Shaping a minibinder against a PemK/MazF family toxin

The surface this binder covers is a patch of strands and adjoining loops, where lysines and arginines lie among polar and hydrophobic side chains. It belongs to a type II toxin-antitoxin system PemK/MazF family toxin from Nitrospirota, and the binder is a helical protein of 85 residues. Every structure here, and every verdict on whether a swap helps binding, comes from computation rather than experiment.

Target sequence: MLKQRDVVLIPIPFTDLTSQKKRPAVIVSSDSYNATHEDIVVVALTSNIEPRDFSVSVTSDDLEVGILKVPSIIRVDKIYTLNKTIVVQVFGRVTHDILRKINEHLLVLTEQVP

Starting binder: SELEKRLEEEFKGLVEEVKELVKKIPDKKEVVREGTNLFGIYHGGGDEPEYDRLYDYLQKRFYKVIQELLGISEEEFEKLLREVQ

Predicted complex (target, then binder):
């Protein structure tokens, strides 16, 4: 069962069926959402650690489970809704603190304009 | 560049990991599956042309390393790669 905070390997971008690229991502959709829908919602993870807005820096210490062998960032503004069946592998799970930081960025990203 | 230097150092570590896969896994198809997934875990691309070109270059190099470690032809490697995708 795929869970919130799981670090997964998925094909992003998904639209090129001939693409062989597989990329890491973090599941942000809740456990209740994941349990009742065929899709999950993820944000991208990349080893391109150039500073960016809407990003969370992560290292292996930020995983409860698994190993992140290279410094990475979570790109919170790169959001994808994907079918569960495309997940190639689950290889980790980020801490609750990392999820909190992700959610803070999501709130800013979707902030209601007055 | 600092990005290229860091990615080259990470590539060296990745090569050592796939050498361990080859030692532990007798099935060549499974080595191809696990090795190519391992590359993806390390190198999530961005939306930037320079990084994407480096990703493509490193991917080709890494796949060649797997091919050579398994002692198979390019044709055999491509067949196995199609089977695991």
């Amino acid at each position: 069962m795929l869970k919130q905070r799981d670090v997964v390997l998925i094909p992003i971008p998904f639209t090129d069926l001939t693409s062989q690229k597989k990329r890491p991502a973090v599941i942000v959709s809740s456990d209740s959402y994941n349990a009742t829908h065929e899709d999950i919602v993820v944000v991208a993870l990349t080893s391109n650690i150039e500073p960016r807005d809407f990003s969370v820096s992560v290292t292996s210490d930020d995983l409860e489970v698994g190993i992140l062998k290279v410094p990475s960032i979570i790109r919170v503004d790169k959001i994808y809704t994907l079918n569960k069946t495309i997940v190639v592998q689950v290889f980790g799970r980020v801490t609750h603190d990392i999820l909190r930081k992700i959610n803070e960025h999501l709130l800013v990203l979707t902030e209601q304009v007055p | 560049s600092e990005l290229e230097k860091r990615l080259e150092e990470e590539f060296k570590g990745l090569v050592e990991e796939v050498k361990e896969l080859v030692k532990k896994i007798p099935d060549k198809k499974e080595v191809v599956r696990e090795g190519t997934n391992l590359f993806g875990i390390y190198h999530g691309g961005g939306d930037e042309p320079e990084y994407d070109r480096l990703y493509d270059y490193l991917q080709k190099r890494f796949y060649k390393v797997i091919q050579e470690l398994l002692g198979i032809s390019e044709e055999e490697f491509e067949k196995l790669l199609r089977e695991v995708q």

Each step makes swaps in the template, meaning the best binder so far, and is compared with it.

What does E48Q/Y55W do to the starting binder? Computed binding goes down sharply, and no reliable complex emerges. Loop residue E48 forms a salt bridge with target R52, while Y55 on the third helix rests against target K21 and hydrogen-bonds to the K22 backbone. Lost charge or added bulk could be responsible.

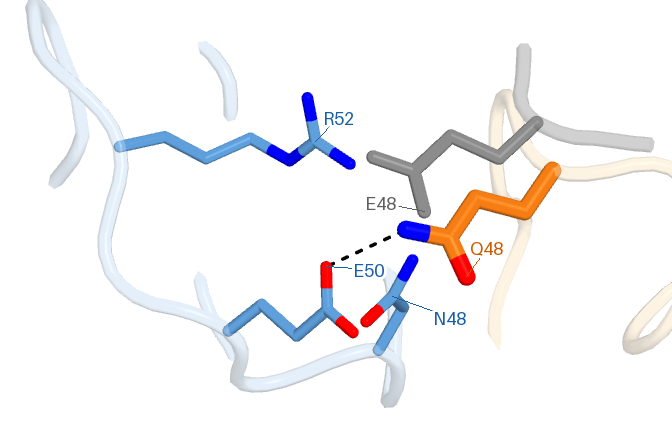
E48Q near target N48, E50 and R52, with the old side chain gray, the new one orange and target residues blue. Only one of the repeated predictions is pictured each time, with dashes for its possible hydrogen bonds; some don't hold up in repeat predictions, and the text doesn't count them.

How does E10N, on the first helix, fare? The modelled interaction gets stronger, making this the template. The shorter, neutral asparagine lies against target V70 just as glutamate did, and may suit that hydrophobic neighbor better. Elsewhere, binder L3 meets target N48, G46 makes a backbone hydrogen bond to target T46, and D52 pairs with target K21.

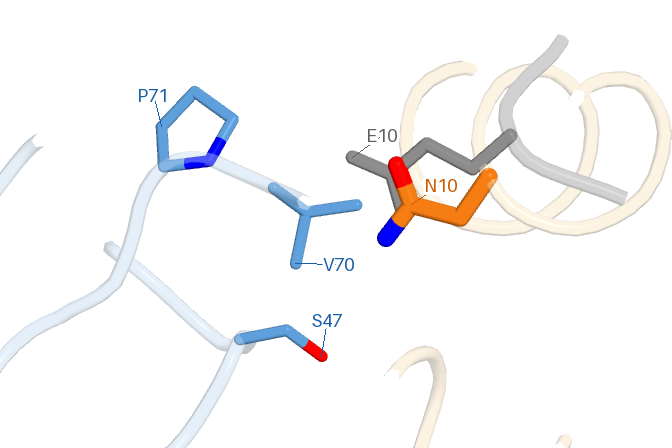
E10N with target S47, V70 and P71.

What follows from shortening two acids with E17D/E68D? The variant falls far behind in the prediction, with no dependable placement. E17 on the first helix forms a salt bridge with target K69, whereas E68 on the third has no lasting contact. Reduced reach is a possible cause, but the swaps are not separated.

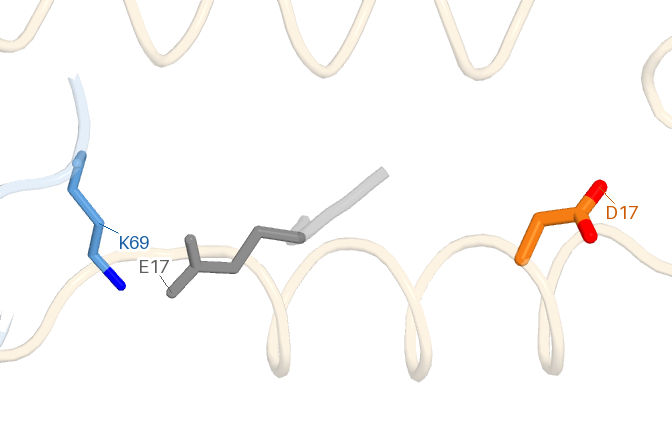
E17D laid onto the template's pose, beside target K69.

And L7Q/D52Q? Computed binding goes up, and both swaps are kept. On the first helix, L7 only grazes target S47, but glutamine hydrogen-bonds to it, a natural match for serine. On the third helix, Q52 trades a salt bridge with target K21 for a hydrogen bond. Binder L3 loses its contact with target N48.

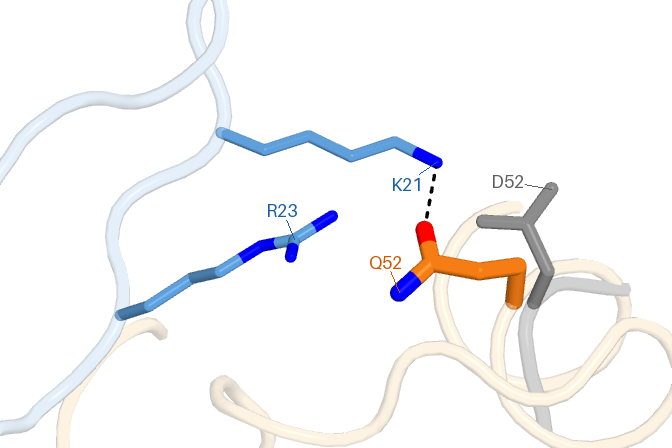
D52Q with target K21 and R23.

Where does E17D/I41E lead? The modelled interaction gets much weaker, leaving no trustworthy arrangement. Besides shortening the partner of target K69, it puts a charge on the second helix, where I41 nestles against target L9, K69 and F91.

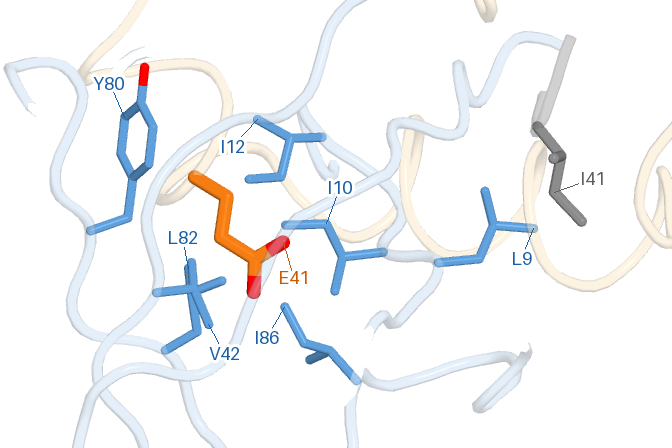
I41E laid onto the template's pose, with target residues including L9, I10, I12 and Y80.

What about I41E alone? Computed binding again drops steeply, without a credible complex. This swap is therefore enough to upset the current template, plausibly because a carboxylate is costly beside target L9 and F91.

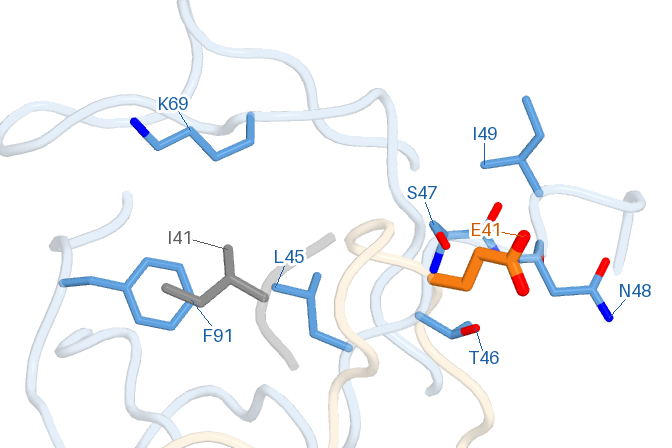
I41E laid onto the template's pose, with target residues including L45, S47, K69 and F91.

How does E17D/Y57K compare? It comes out far behind in the prediction and finds no convincing position. Y57 on the third helix has no regular target contact, so any harm from lysine there is probably indirect. The shortened acid facing target K69 also remains a suspect.

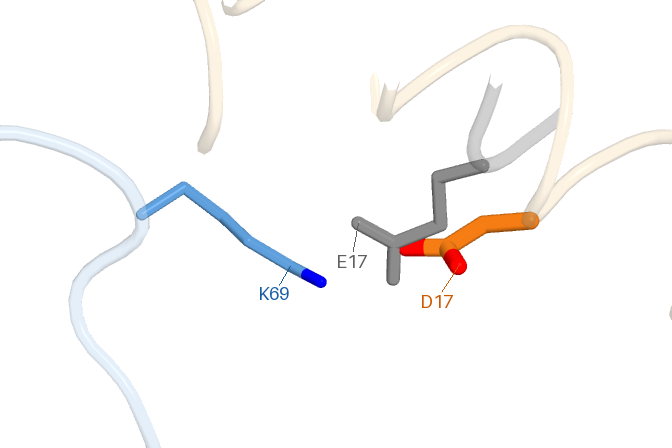
E17D beside target K69.

What happens with G35A/I41E? The modelled interaction gets stronger, and the pair enters the template. E41 lies against target K69 and F91 but leaves L9. Position 35, on the second helix, makes no sustained target contact as either residue. Since I41E alone does badly, A35 makes the difference, perhaps because alanine steadies a helix better than glycine.

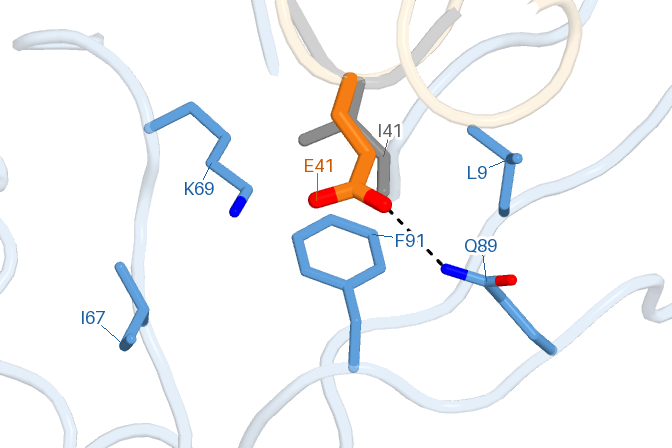
I41E with target L9, I67, K69, Q89 and F91.

Does E17D/D56Q change the picture? Computed binding stays about level, so the template stands. D17 keeps the salt bridge to target K69, showing that aspartate can reach. Q56 on the third helix gives up its predecessor's salt bridge to target K21. Meanwhile binder Q7 gains a hydrogen bond to the target's S47 backbone, and E41 slips off K69.

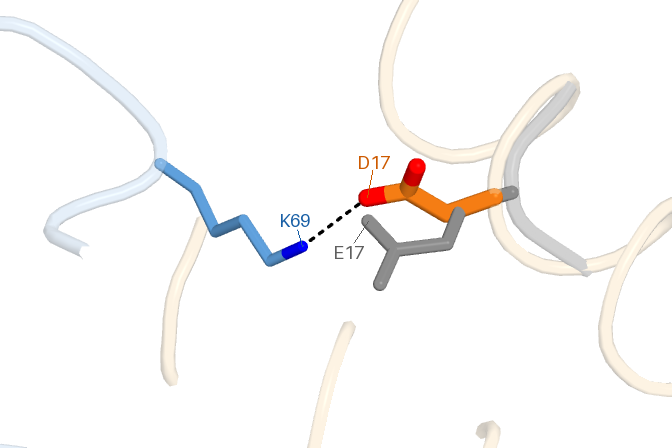
E17D and target K69.

What comes of restoring two original residues with Q7L/E41I? Computed binding goes down. I41 recovers the contact with target L9, but L7 cannot hydrogen-bond to target S47, and binder E48 no longer lies against target R52. The polar pair seems preferable with A35 present, though neither swap can be singled out.

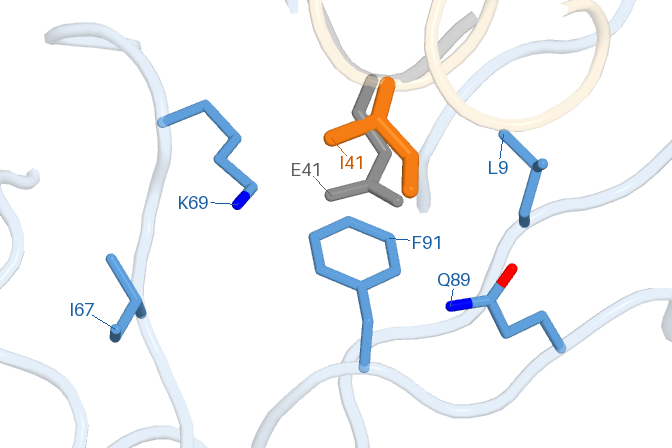
E41I with target L9, I67, K69, Q89 and F91.

How about Y55F/Q59K, both on the third helix? The prediction is roughly a tie, and neither is kept. F55 rests on target K21 as tyrosine did, suggesting the hydroxyl is dispensable, while K59 merely brushes target S19 from a previously idle position. Binder Q7, G45 and G46 gain hydrogen bonds to target S47, T46 and K21 respectively, perhaps offsetting the lost links from Y51 to target S47 and D56 to target K21.

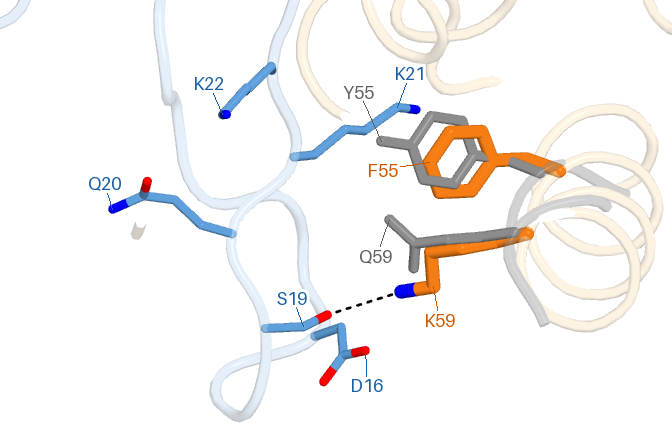
Y55F and Q59K with target D16, S19, Q20, K21 and K22.

What is the effect of L3M/E17D on the first helix? It comes out ahead in the prediction and becomes the template. L3, by now back against target N48, gives way to a methionine that only skims N48 and E50, while D17 preserves the bridge to target K69. Binder Q7 adds a hydrogen bond to the S47 backbone, but E41 leaves K69 and Y51 loses its bond to S47. These contacts do not clearly explain the gain. Still, the earlier setbacks with E17D evidently depended on its companion swaps or template.

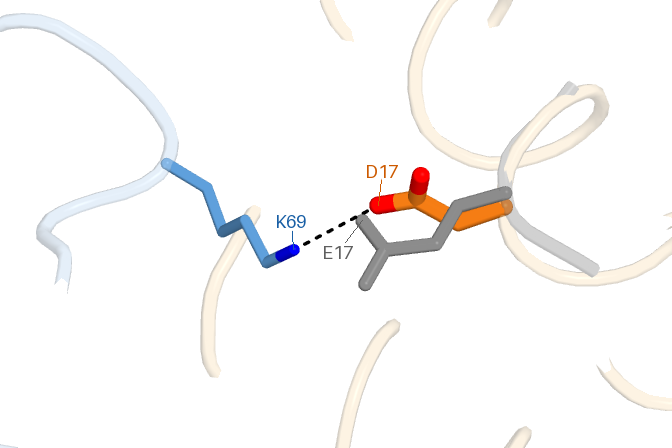
E17D next to target K69.

What does Y42D do on the second helix? The modelled interaction gets far weaker. Tyrosine packs against target K69 and V70, and aspartate exchanges that for a salt bridge to K69, retaining the backbone hydrogen bond to target S47. Among other shifts, binder D47 loses its bridge to target R23. The ring's broad surface appears to be worth more than another charge pair.

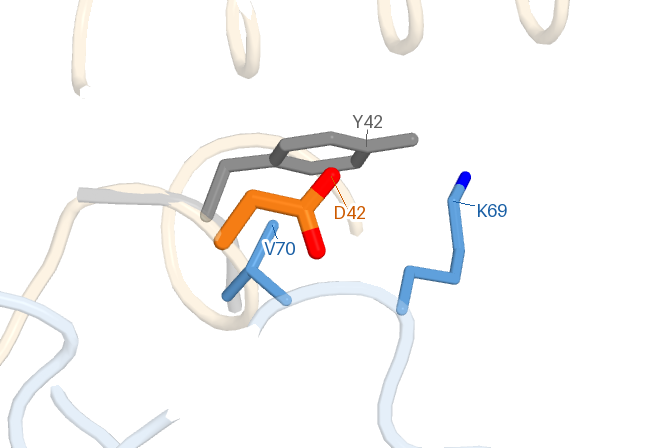
Y42D with target K69 and V70.

How does Q7D/N37A turn out? Computed binding goes down a long way. Q7 hydrogen-bonds to both side chain and backbone of target S47, while the shorter D7 holds no contact. N37 on the second helix touches target L9 and hydrogen-bonds to K22, whereas alanine hardly reaches either. Both losses may contribute.

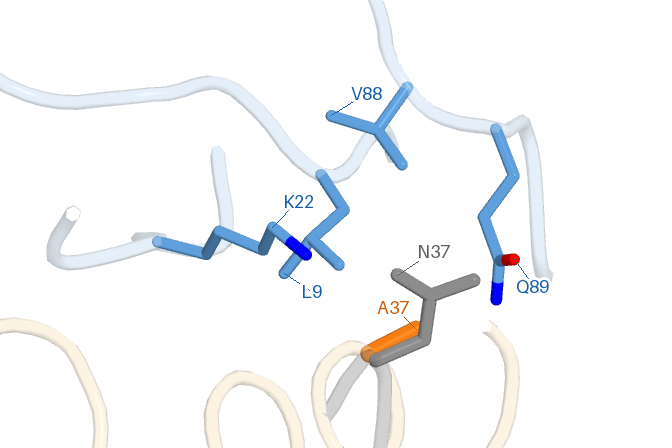
N37A with target L9, K22, V88 and Q89.

What about the larger side chains of G45W/Y55W? The variant comes out behind in the prediction. Loop residue G45 scarcely touches the target, while W45 presses against target I10, I12, R23, A44 and Y80 and takes over binder G46's backbone bond to T46. W55 stays on target K21. Added contact brings no net benefit, possibly because the loop needs glycine's flexibility or position 55 is crowded.

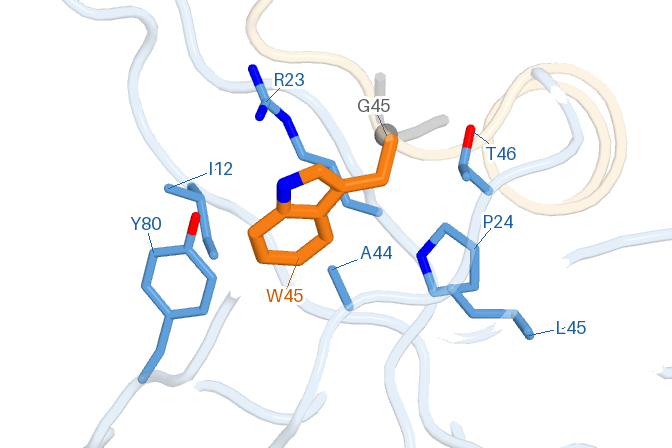
G45W with target residues including I12, R23, T46 and Y80.

And R6S/E48L? The modelled interaction gets weaker. On the first helix, serine loses R6's packing against target I49. E48 hydrogen-bonds to target N48 and forms salt bridges with R52 and R75, but leucine only grazes E50. Binder D47 switches from target R23 to R75, apparently without making up the loss.

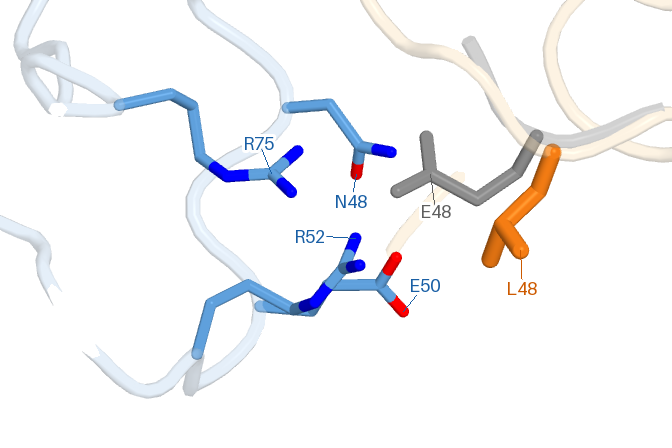
E48L with target N48, E50, R52 and R75.

The best design overall carries L3M/L7Q/E10N/E17D/G35A/I41E/D52Q. Its computed binding is far stronger than the starting binder's, and its interface is predicted with confidence.

Final binder: SEMEKRQEENFKGLVEDVKELVKKIPDKKEVVREATNLFGEYHGGGDEPEYQRLYDYLQKRFYKVIQELLGISEEEFEKLLREVQ

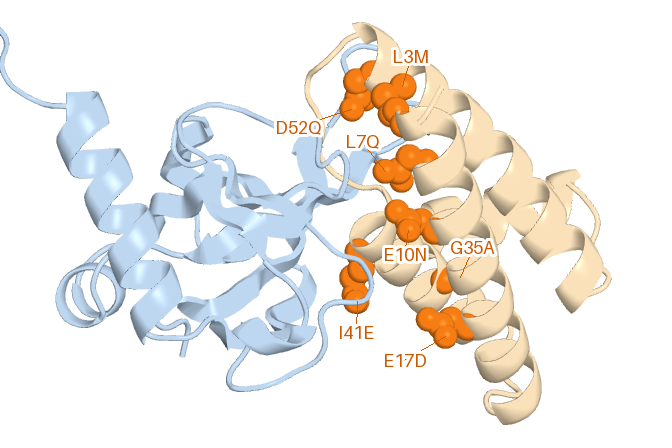
The final complex, with the target pale blue, the binder pale orange and side chains that differ from the start as orange spheres.

For this target, the predictions favor an aromatic ring at binder position 42 against target K69 and V70, with neutral asparagine at 10 beside V70. They favor hydrogen-bonding amides at 7, 37 and 52, facing target S47, K22 and K21, and acids at 17, 47 and 48, facing target K69, R23 and K78, and R52 and R75. A long side chain at 6 covers target I49, and tyrosine or phenylalanine at 55 suits target K21. Several of these preferences rest on paired swaps and remain tentative.

The clearest things to avoid are aspartate at 42 and glutamate at 41 without the accompanying alanine at 35. The predictions also lean against uncharged residues at 48, shorter side chains at 6, 7 and 37, and tryptophan at 45 or 55.